# Fitting a minibinder to an exposed strand edge

An exposed β-strand edge poses a double chemical problem: a binder must satisfy its backbone hydrogen bonds while fitting side chains against the hydrophobic and charged groups around it. Here the edge belongs to D-glycero-beta-D-manno-heptose 1-phosphate adenylyltransferase from Candidatus Woesearchaeota archaeon.

Target sequence: MTNEKIKTISELKDISEELRNQNKIVITTNGVFDILHIGHIRYLQEAKKLGDVLIVAVNSDFSTKRIKGPKRPLNNEKDRVEALAALECVDYVAIFNEENPIKILEEIKPGIHAKGGDYNINQIIEKDAVEKNNGKIVLIPKVEGYSTSDLINKIIKAYANRDS

Starting 85-residue minibinder: EIFGFSSAEDQEALREFLRRYVENVAGGLNLDRFLAQIDPDRGRLVVFMASEGNPDNPVVPVIFTKEYLRQQVRKVREERRRRGE

The two are predicted to dock like this:
């Protein structure tokens, strides 16, 4: 089941084109998804409700280190995509190596690209890539306090006090 | 009520959060024009942000979930409590 959801970019190009021919709405979202938490899950469930098929584009270990620094990711890309593939709301998962999702979105050509967080519209660099293929951007801000950094800080606070 | 914001303090905090969000993302928009379509089955608020010069043609829809709004309202009320001392 989970292996059937993990696809290459080339496979997703073909899958999404077939879905468009069937008038299905392909939704994409992207991110590192290092340590899954309920904030991620609720966000992905909301994104899935926007259409028929949810594709999650996941930063590779290489691209994660470039945007998050050398200490990240905590979970390697294989584990991260398998965790996402286990979610009922996620239909397909793929890895991308670039620091942004523009290239993979140009291949998939989603009807909807969902973004989490408090993005200023001008910070959504993939907007033009989505819109040139008749897609649209939808913002779904995620509940704060569940980021990987917040979880790390919570763990440090809980256990470092016992050591000191 | 749909988002659980029945008290005057909660509603004022919600308006303040929305004002800050609009100013951060789009700037200069009339907040009263963004009292938006509510989806009762999902408990969410949809806000359409108008582009500058065309308030009837929003640039990007934003879907605020109930949980997110409750968190943000709580944050605004805590700020007010600390500063209103």
């Amino acid at each position: 089941m989970t292996n059937e959801k993990i696809k290459t970019i080339s496979e997703l190009k073909d899958i999404s084109e077939e879905l468009r021919n069937q008038n299905k709405i392909v939704i994409t979202t992207n991110g590192v998804f290092d340590i899954l938490h309920i904030g991620h899950i609720r966000y992905l469930q909301e994104a899935k409700k926007l259409g028929d098929v949810l594709i999650v584009a996941v930063n590779s270990d290489f691209s994660t280190k470039r945007i998050k620094g050398p200490k990240r990711p905590l979970n390697n890309e294989k584990d991260r995509v398998e965790a996402l593939a286990a979610l009922e709301c996620v239909d397909y998962v793929a890895i991308f190596n670039e620091e942004n999702p523009i290239k993979i979105l140009e291949e998939i050509k989603p009807g909807i690209h969902a973004k989490g967080g408090d993005y200023n519209i001008n910070q959504i660099i993939e907007k033009d890539a989505v819109e040139k293929n008749n897609g649209k951007i939808v913002l779904i801000p995620k509940v704060e306090g569940y980021s990987t950094s917040d979880l790390i800080n919570k763990i440090i606070k809980a256990y470092a006090n016992r050591d000191s | 009520e749909i988002f659980g914001f029945s008290s005057a303090e909660d509603q004022e905090a919600l308006r303040e959060f929305l004002r800050r969000y609009v100013e951060n993302v789009a700037g200069g928009l009339n907040l009263d024009r963004f009292l938006a379509q509510i989806d009762p089955d999902r408990g969410r608020l949809v806000v359409f942000m108008a582009s500058e010069g065309n308030p009837d043609n929003p640039v990007v829809p934003v879907i605020f979930t109930k949980e997110y709004l409750r968190q943000q309202v709580r944050k605004v009320r805590e700020e007010r409590r600390r500063r209103g001392e």

Initially, the binder's third strand pairs with the backbone of target L139. Its first helix lies against the target's D118–I121 stretch, and its second covers the target's P141–E144 loop. Each mutant is made from, and compared with, the best design so far, called the incumbent. All structures and changes in binding are computed, not measured.

## 1. Q71P

Our model estimates that Q71P leaves binding about the same, so the incumbent stays. In the binder's second helix, Q71 touches target V143 and E144 and hydrogen-bonds to the latter's backbone. Proline makes no lasting contact, suggesting that these interactions contribute little.

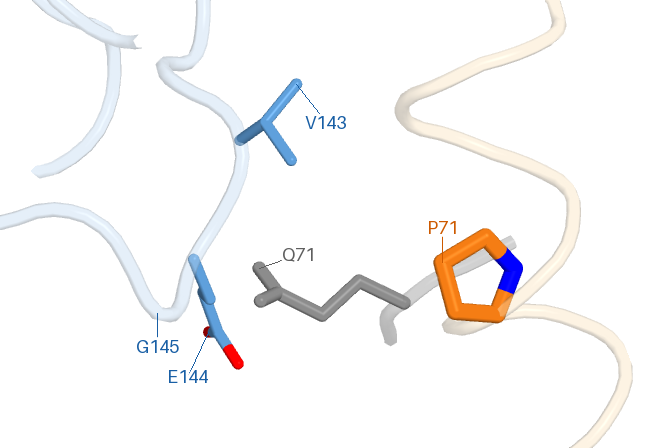
Q71P beside target V143, E144 and G145, with the old side chain gray, the new one orange and target residues blue. Only one of the repeated predictions is pictured each time, with dashes for its possible hydrogen bonds; the text goes by what most predictions agree on, which may be fewer bonds.

## 2. Y68T

Assuming the binder acquires Y68T, the complex is expected to be less stable, so tyrosine stays. Also in the second helix, Y68 rests against target P141, K142 and V143 and hydrogen-bonds to target D118. The mutant cannot be placed reliably, but threonine is plausibly too short to cover this loop.

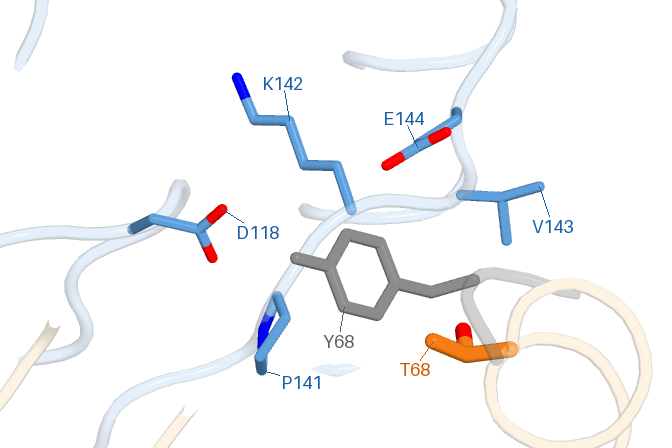
Y68T with target D118 and P141–E144.

## 3. Y68M

The predicted outcome of Y68M is a destabilized complex, and the mutation is dropped. Again, no dependable arrangement emerges. Methionine is longer and more hydrophobic than threonine, so the two results hint that tyrosine's ring, its hydroxyl or both matter.

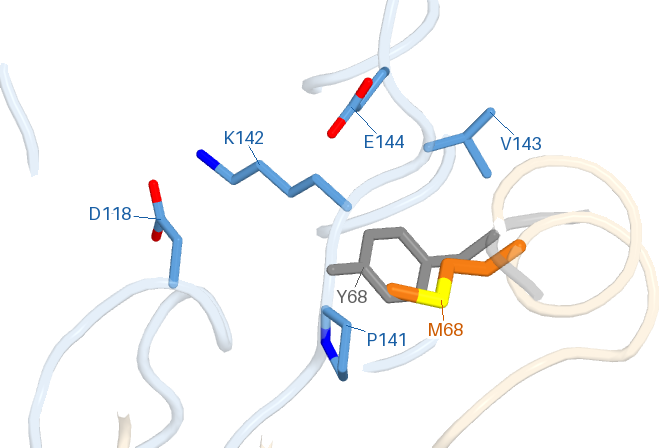
Y68M with target D118 and P141–E144.

## 4. P61H

Mutant P61H behaves in the model much like the incumbent, which remains. On the binder's third strand, histidine preserves proline's contact with target V138 and backbone pairing with target L139. It also reaches target K136, without evident benefit.

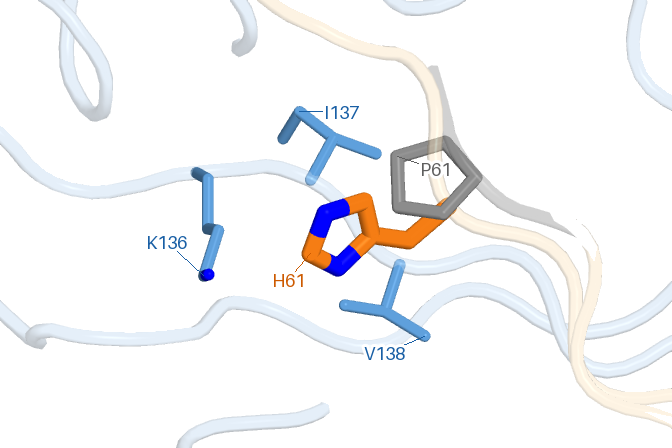
P61H beside target K136, I137 and V138.

## 5. V25L

Versus the incumbent, V25L is predicted to be the stronger binder, and it takes over. In the first helix, valine touches target I121. Leucine instead lies against target N120 and L139 while its backbone hydrogen-bonds to that of I121. The extra reach may let this helix settle more favorably.

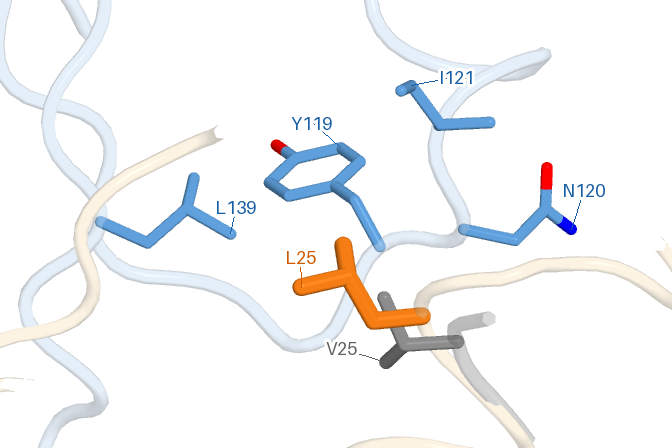
V25L among target Y119, N120, I121 and L139.

## 6. P61I, V62W and K75Y

Our model estimates that P61I, V62W and K75Y together greatly diminish binding, and none is kept. In the incumbent, P61 pairs with the target strand, V62 fits against target L139 and P141, and K75 in the second helix forms a salt bridge with target E144. Tryptophan may crowd the paired strands, but the mutant's placement is uncertain and no single cause is isolated.

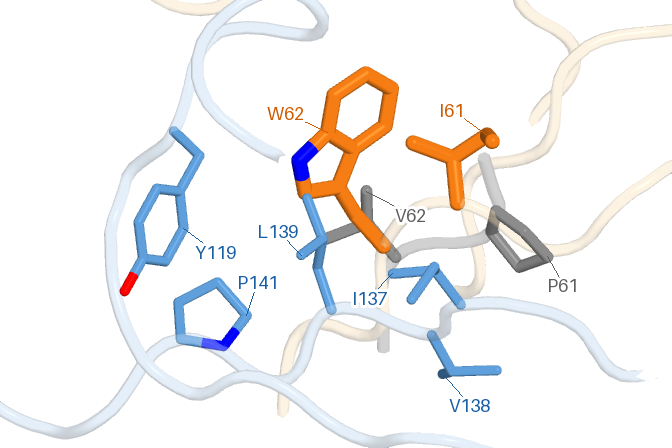
V62W and P61I laid onto the earlier design's pose, with target Y119, I137–L139 and P141.

## 7. N24R, N57K, P61I and F64Y

Should the binder acquire N24R, N57K, P61I and F64Y, the complex is expected to be far less stable, so the incumbent stands. Beforehand, first-helix N24 grazes target Y119 and N120, loop residue N57 has no regular partner, and third-strand F64 meets target P141. No trustworthy structure explains the loss. P61I appears in this setback and the previous one, but never alone.

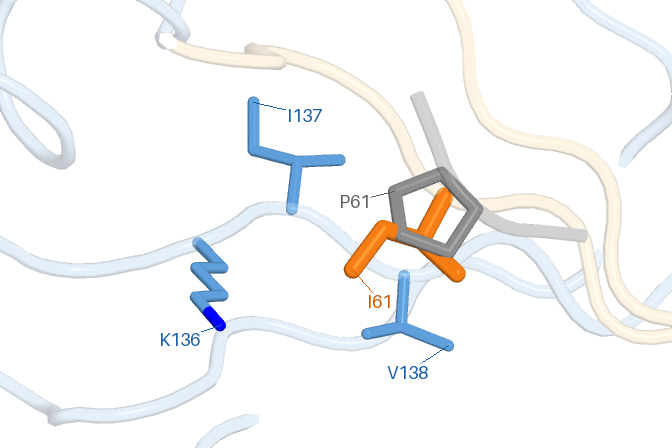
P61I beside target K136, I137 and V138.

## 8. S6N

The computed outcome of S6N is an essentially unchanged complex, and serine stays. Neither small polar residue engages the target from this binder loop, which fits the neutral result.

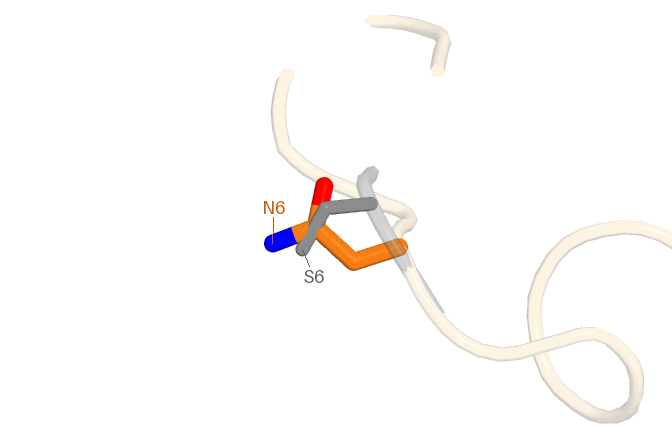
S6N, with no target residue close enough to draw.

## 9. L29R, R33G, A36E and P61I

The mutant combining L29R, R33G, A36E and P61I is modelled as an improved binder and becomes the incumbent. Where binder loop residue L29 only brushes target I121, arginine lies against it and hydrogen-bonds to target N122, as suits a long chain with a polar tip. Binder positions 33 and 36, in the first strand, stay out of contact, while Q71 picks up contact with target V143.

Unlike proline, isoleucine has a backbone NH to donate, and I61 pairs with target I137 as well as L139. This may help, although the mutations share the credit. Evidently, a mutation present in losing combinations can still belong to a winning one.

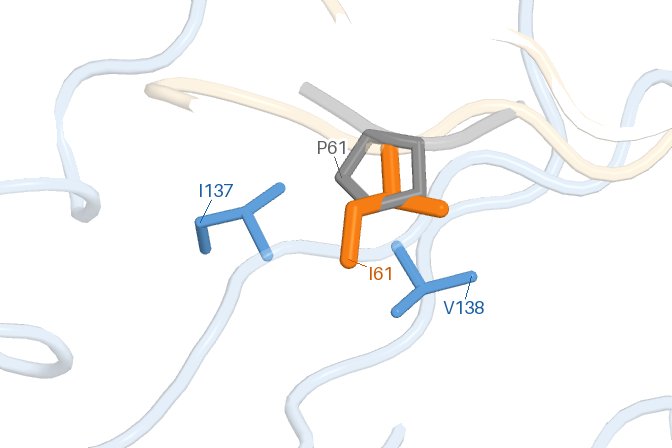
P61I with target I137 and V138.

## 10. V62M

Against the incumbent, V62M is predicted to be much the weaker binder and is discarded. Valine touches both target L139 and P141, whereas methionine keeps only L139. A compact, β-branched side chain probably suits this strand position better than a long, flexible one.

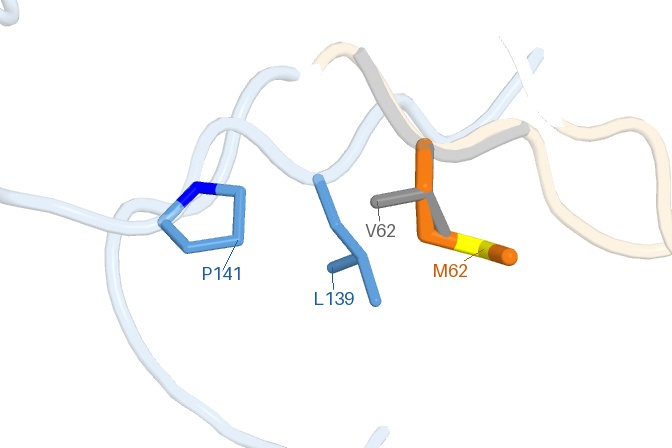
V62M beside target L139 and P141.

## 11. Q71E

Our model estimates that Q71E hardly changes binding, so glutamine stays. Glutamate lacks the amide that donates a hydrogen bond to the target's E144 backbone, and it only skims target V143. As with proline, the lost contacts seem dispensable.

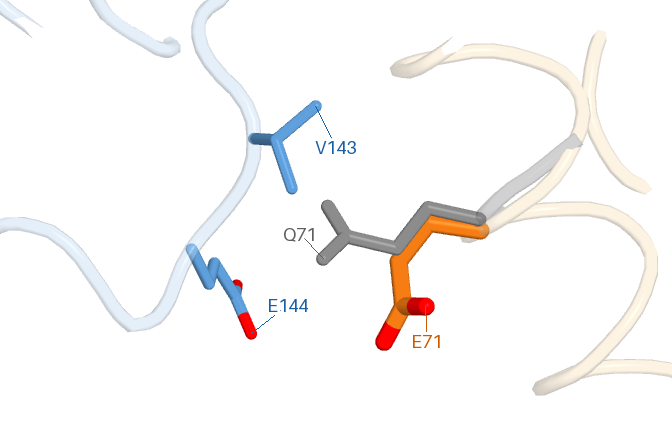
Q71E beside target V143 and E144.

## 12. L25Y

If the binder takes on L25Y, the modelled complex is far less stable, so leucine remains. Tyrosine keeps leucine's contacts and adds packing against target I121. However, binder G27 loses its backbone hydrogen bond to target N122, and binder V59 loses touch with I121. The larger ring may displace its neighbors.

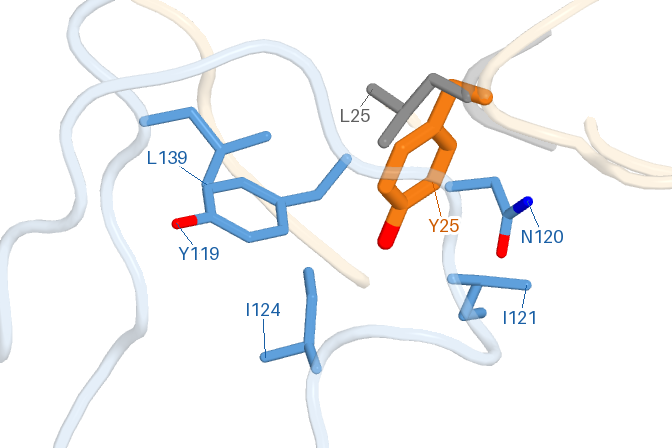
L25Y among target Y119–I121, I124 and L139.

## 13. R29F, R44Q, N57S and Y68A

The predicted outcome of R29F, R44Q, N57S and Y68A is a severely destabilized complex, and all are dropped. F29 gives up target I121 and N122, second-strand Q44 reduces a salt bridge with target E46 to a hydrogen bond, and S57 loses a faint contact with target K136. A68 scarcely reaches the target loop that tyrosine covered.

Binder G27 and V59 also disengage, and new contacts from binder P58 to target K127 and binder Q72 to target E144 do not compensate. Earlier mutants make Y68A a likely contributor.

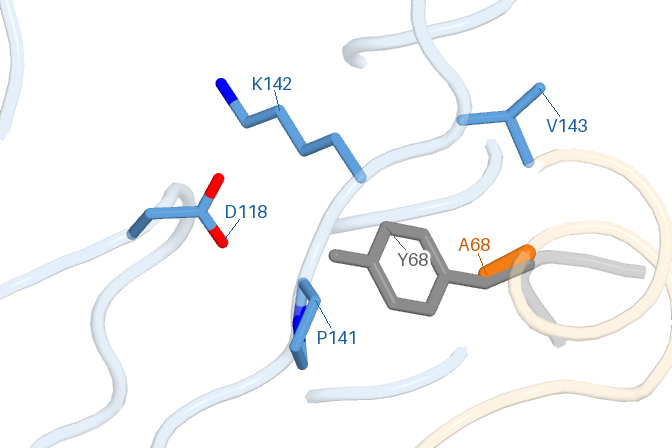
Y68A with target D118 and P141–V143.

## 14. V60R

Mutant V60R behaves in the model as a badly compromised binder and is rejected. Third-strand V60 nestles among target I121, I137 and L139. Arginine leaves this hydrophobic patch and forms a salt bridge with target E131, close to the like charge of target K127. Binder G27 and R29 lose their contacts too. The new ion pair apparently cannot repay these costs.

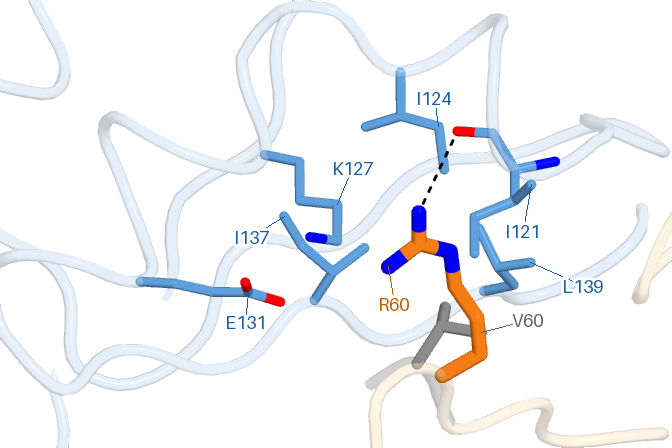
V60R among target I121, K127, E131, I137 and L139.

## 15. L31F, V46D and Q72M

Versus the incumbent, the mutant with L31F, V46D and Q72M is predicted to bind more strongly, and all are carried forward. In the first strand, F31 offers target I121 a broader surface than leucine did. Second-strand position 46 remains out of contact, and second-helix M72 gives up a glancing contact with target E144.

Binder L25 gains packing against target I121 as binder R29 and V59 lose theirs, and the G27 hydrogen bond disappears. Repacking around I121 could explain the gain, but no mutation is tested alone.

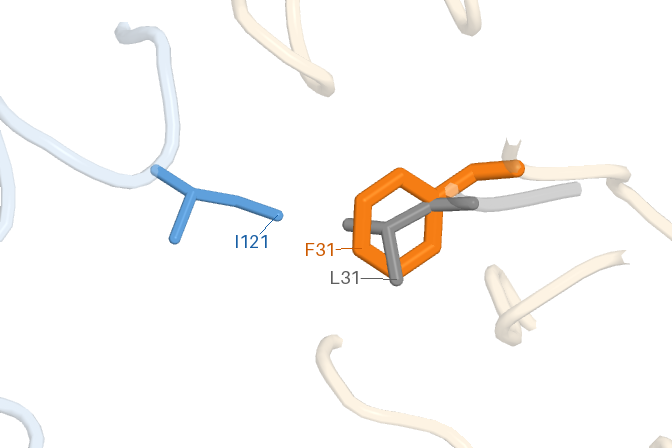
L31F beside target I121.

## 16. V62F

Our model estimates that V62F sharply diminishes binding, so valine stays. The mutant has no reliable placement. Taken with V62M, the result suggests little room for a larger side chain beside target L139 and P141.

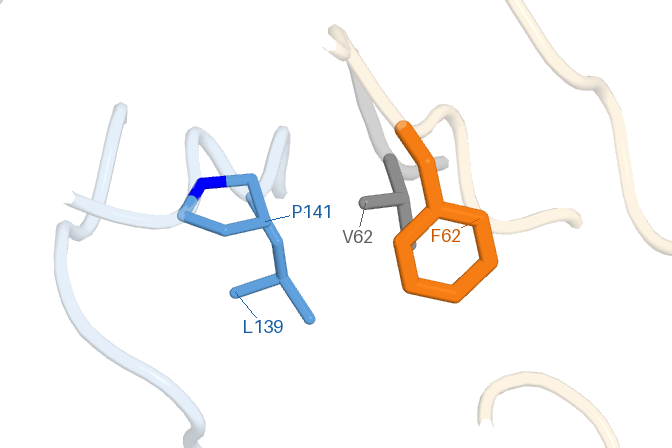
V62F beside target L139 and P141.

## 17. G43A

Assuming the binder acquires G43A, the complex is expected to be more stable, making this the new incumbent. Neither residue holds a target contact from this second-strand position. Elsewhere, binder G27 regains its hydrogen bond to target N122, and binder L25 loses its packing against target I121. The contacts do not clearly explain the gain, though alanine may stiffen the strand.

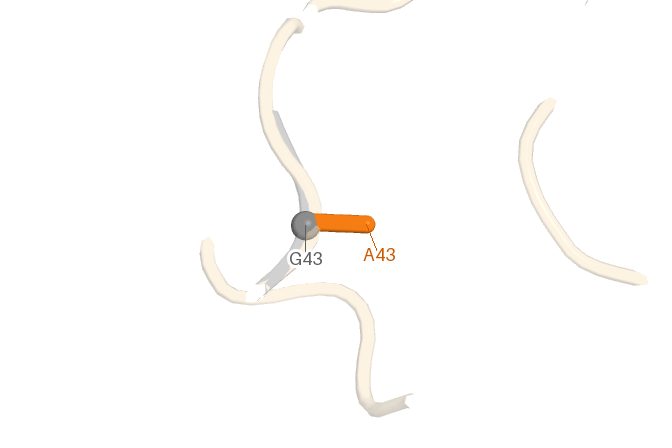
G43A, with no target residue close enough to draw.

## What this target wants from a binder

The best design carries V25L, L29R, L31F, R33G, A36E, G43A, V46D, P61I and Q72M, and is predicted to bind far better than the starting one.

Final sequence: EIFGFSSAEDQEALREFLRRYVENLAGGRNFDGFLEQIDPDRARLDVFMASEGNPDNPVVIVIFTKEYLRQMVRKVREERRRRGE

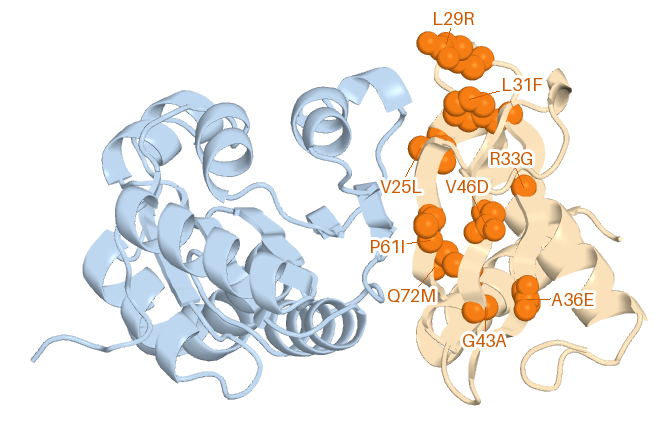
The final complex, with the target pale blue, the binder pale orange and side chains that differ from the start as orange spheres.

The predictions favor a binder strand whose backbone, at positions 61 and 63, pairs with target I137 and L139. Alongside, compact valines at binder positions 60 and 62 fit the hydrophobic surface of target I137, L139 and P141. On one flank, binder Y68 covers target P141–V143 with its ring, joined at P141 by binder Y21 and F64. On the other, the binder's medium-sized L25, aromatic F31 and G27 backbone engage target N120–N122.

Binder position 71 tolerates the substitutions tried, and a small change outside the interface, such as G43A, can help. The predictions argue against larger side chains at binder position 62, arginine at 60, tyrosine at 25 and removal of the tyrosine ring at 68.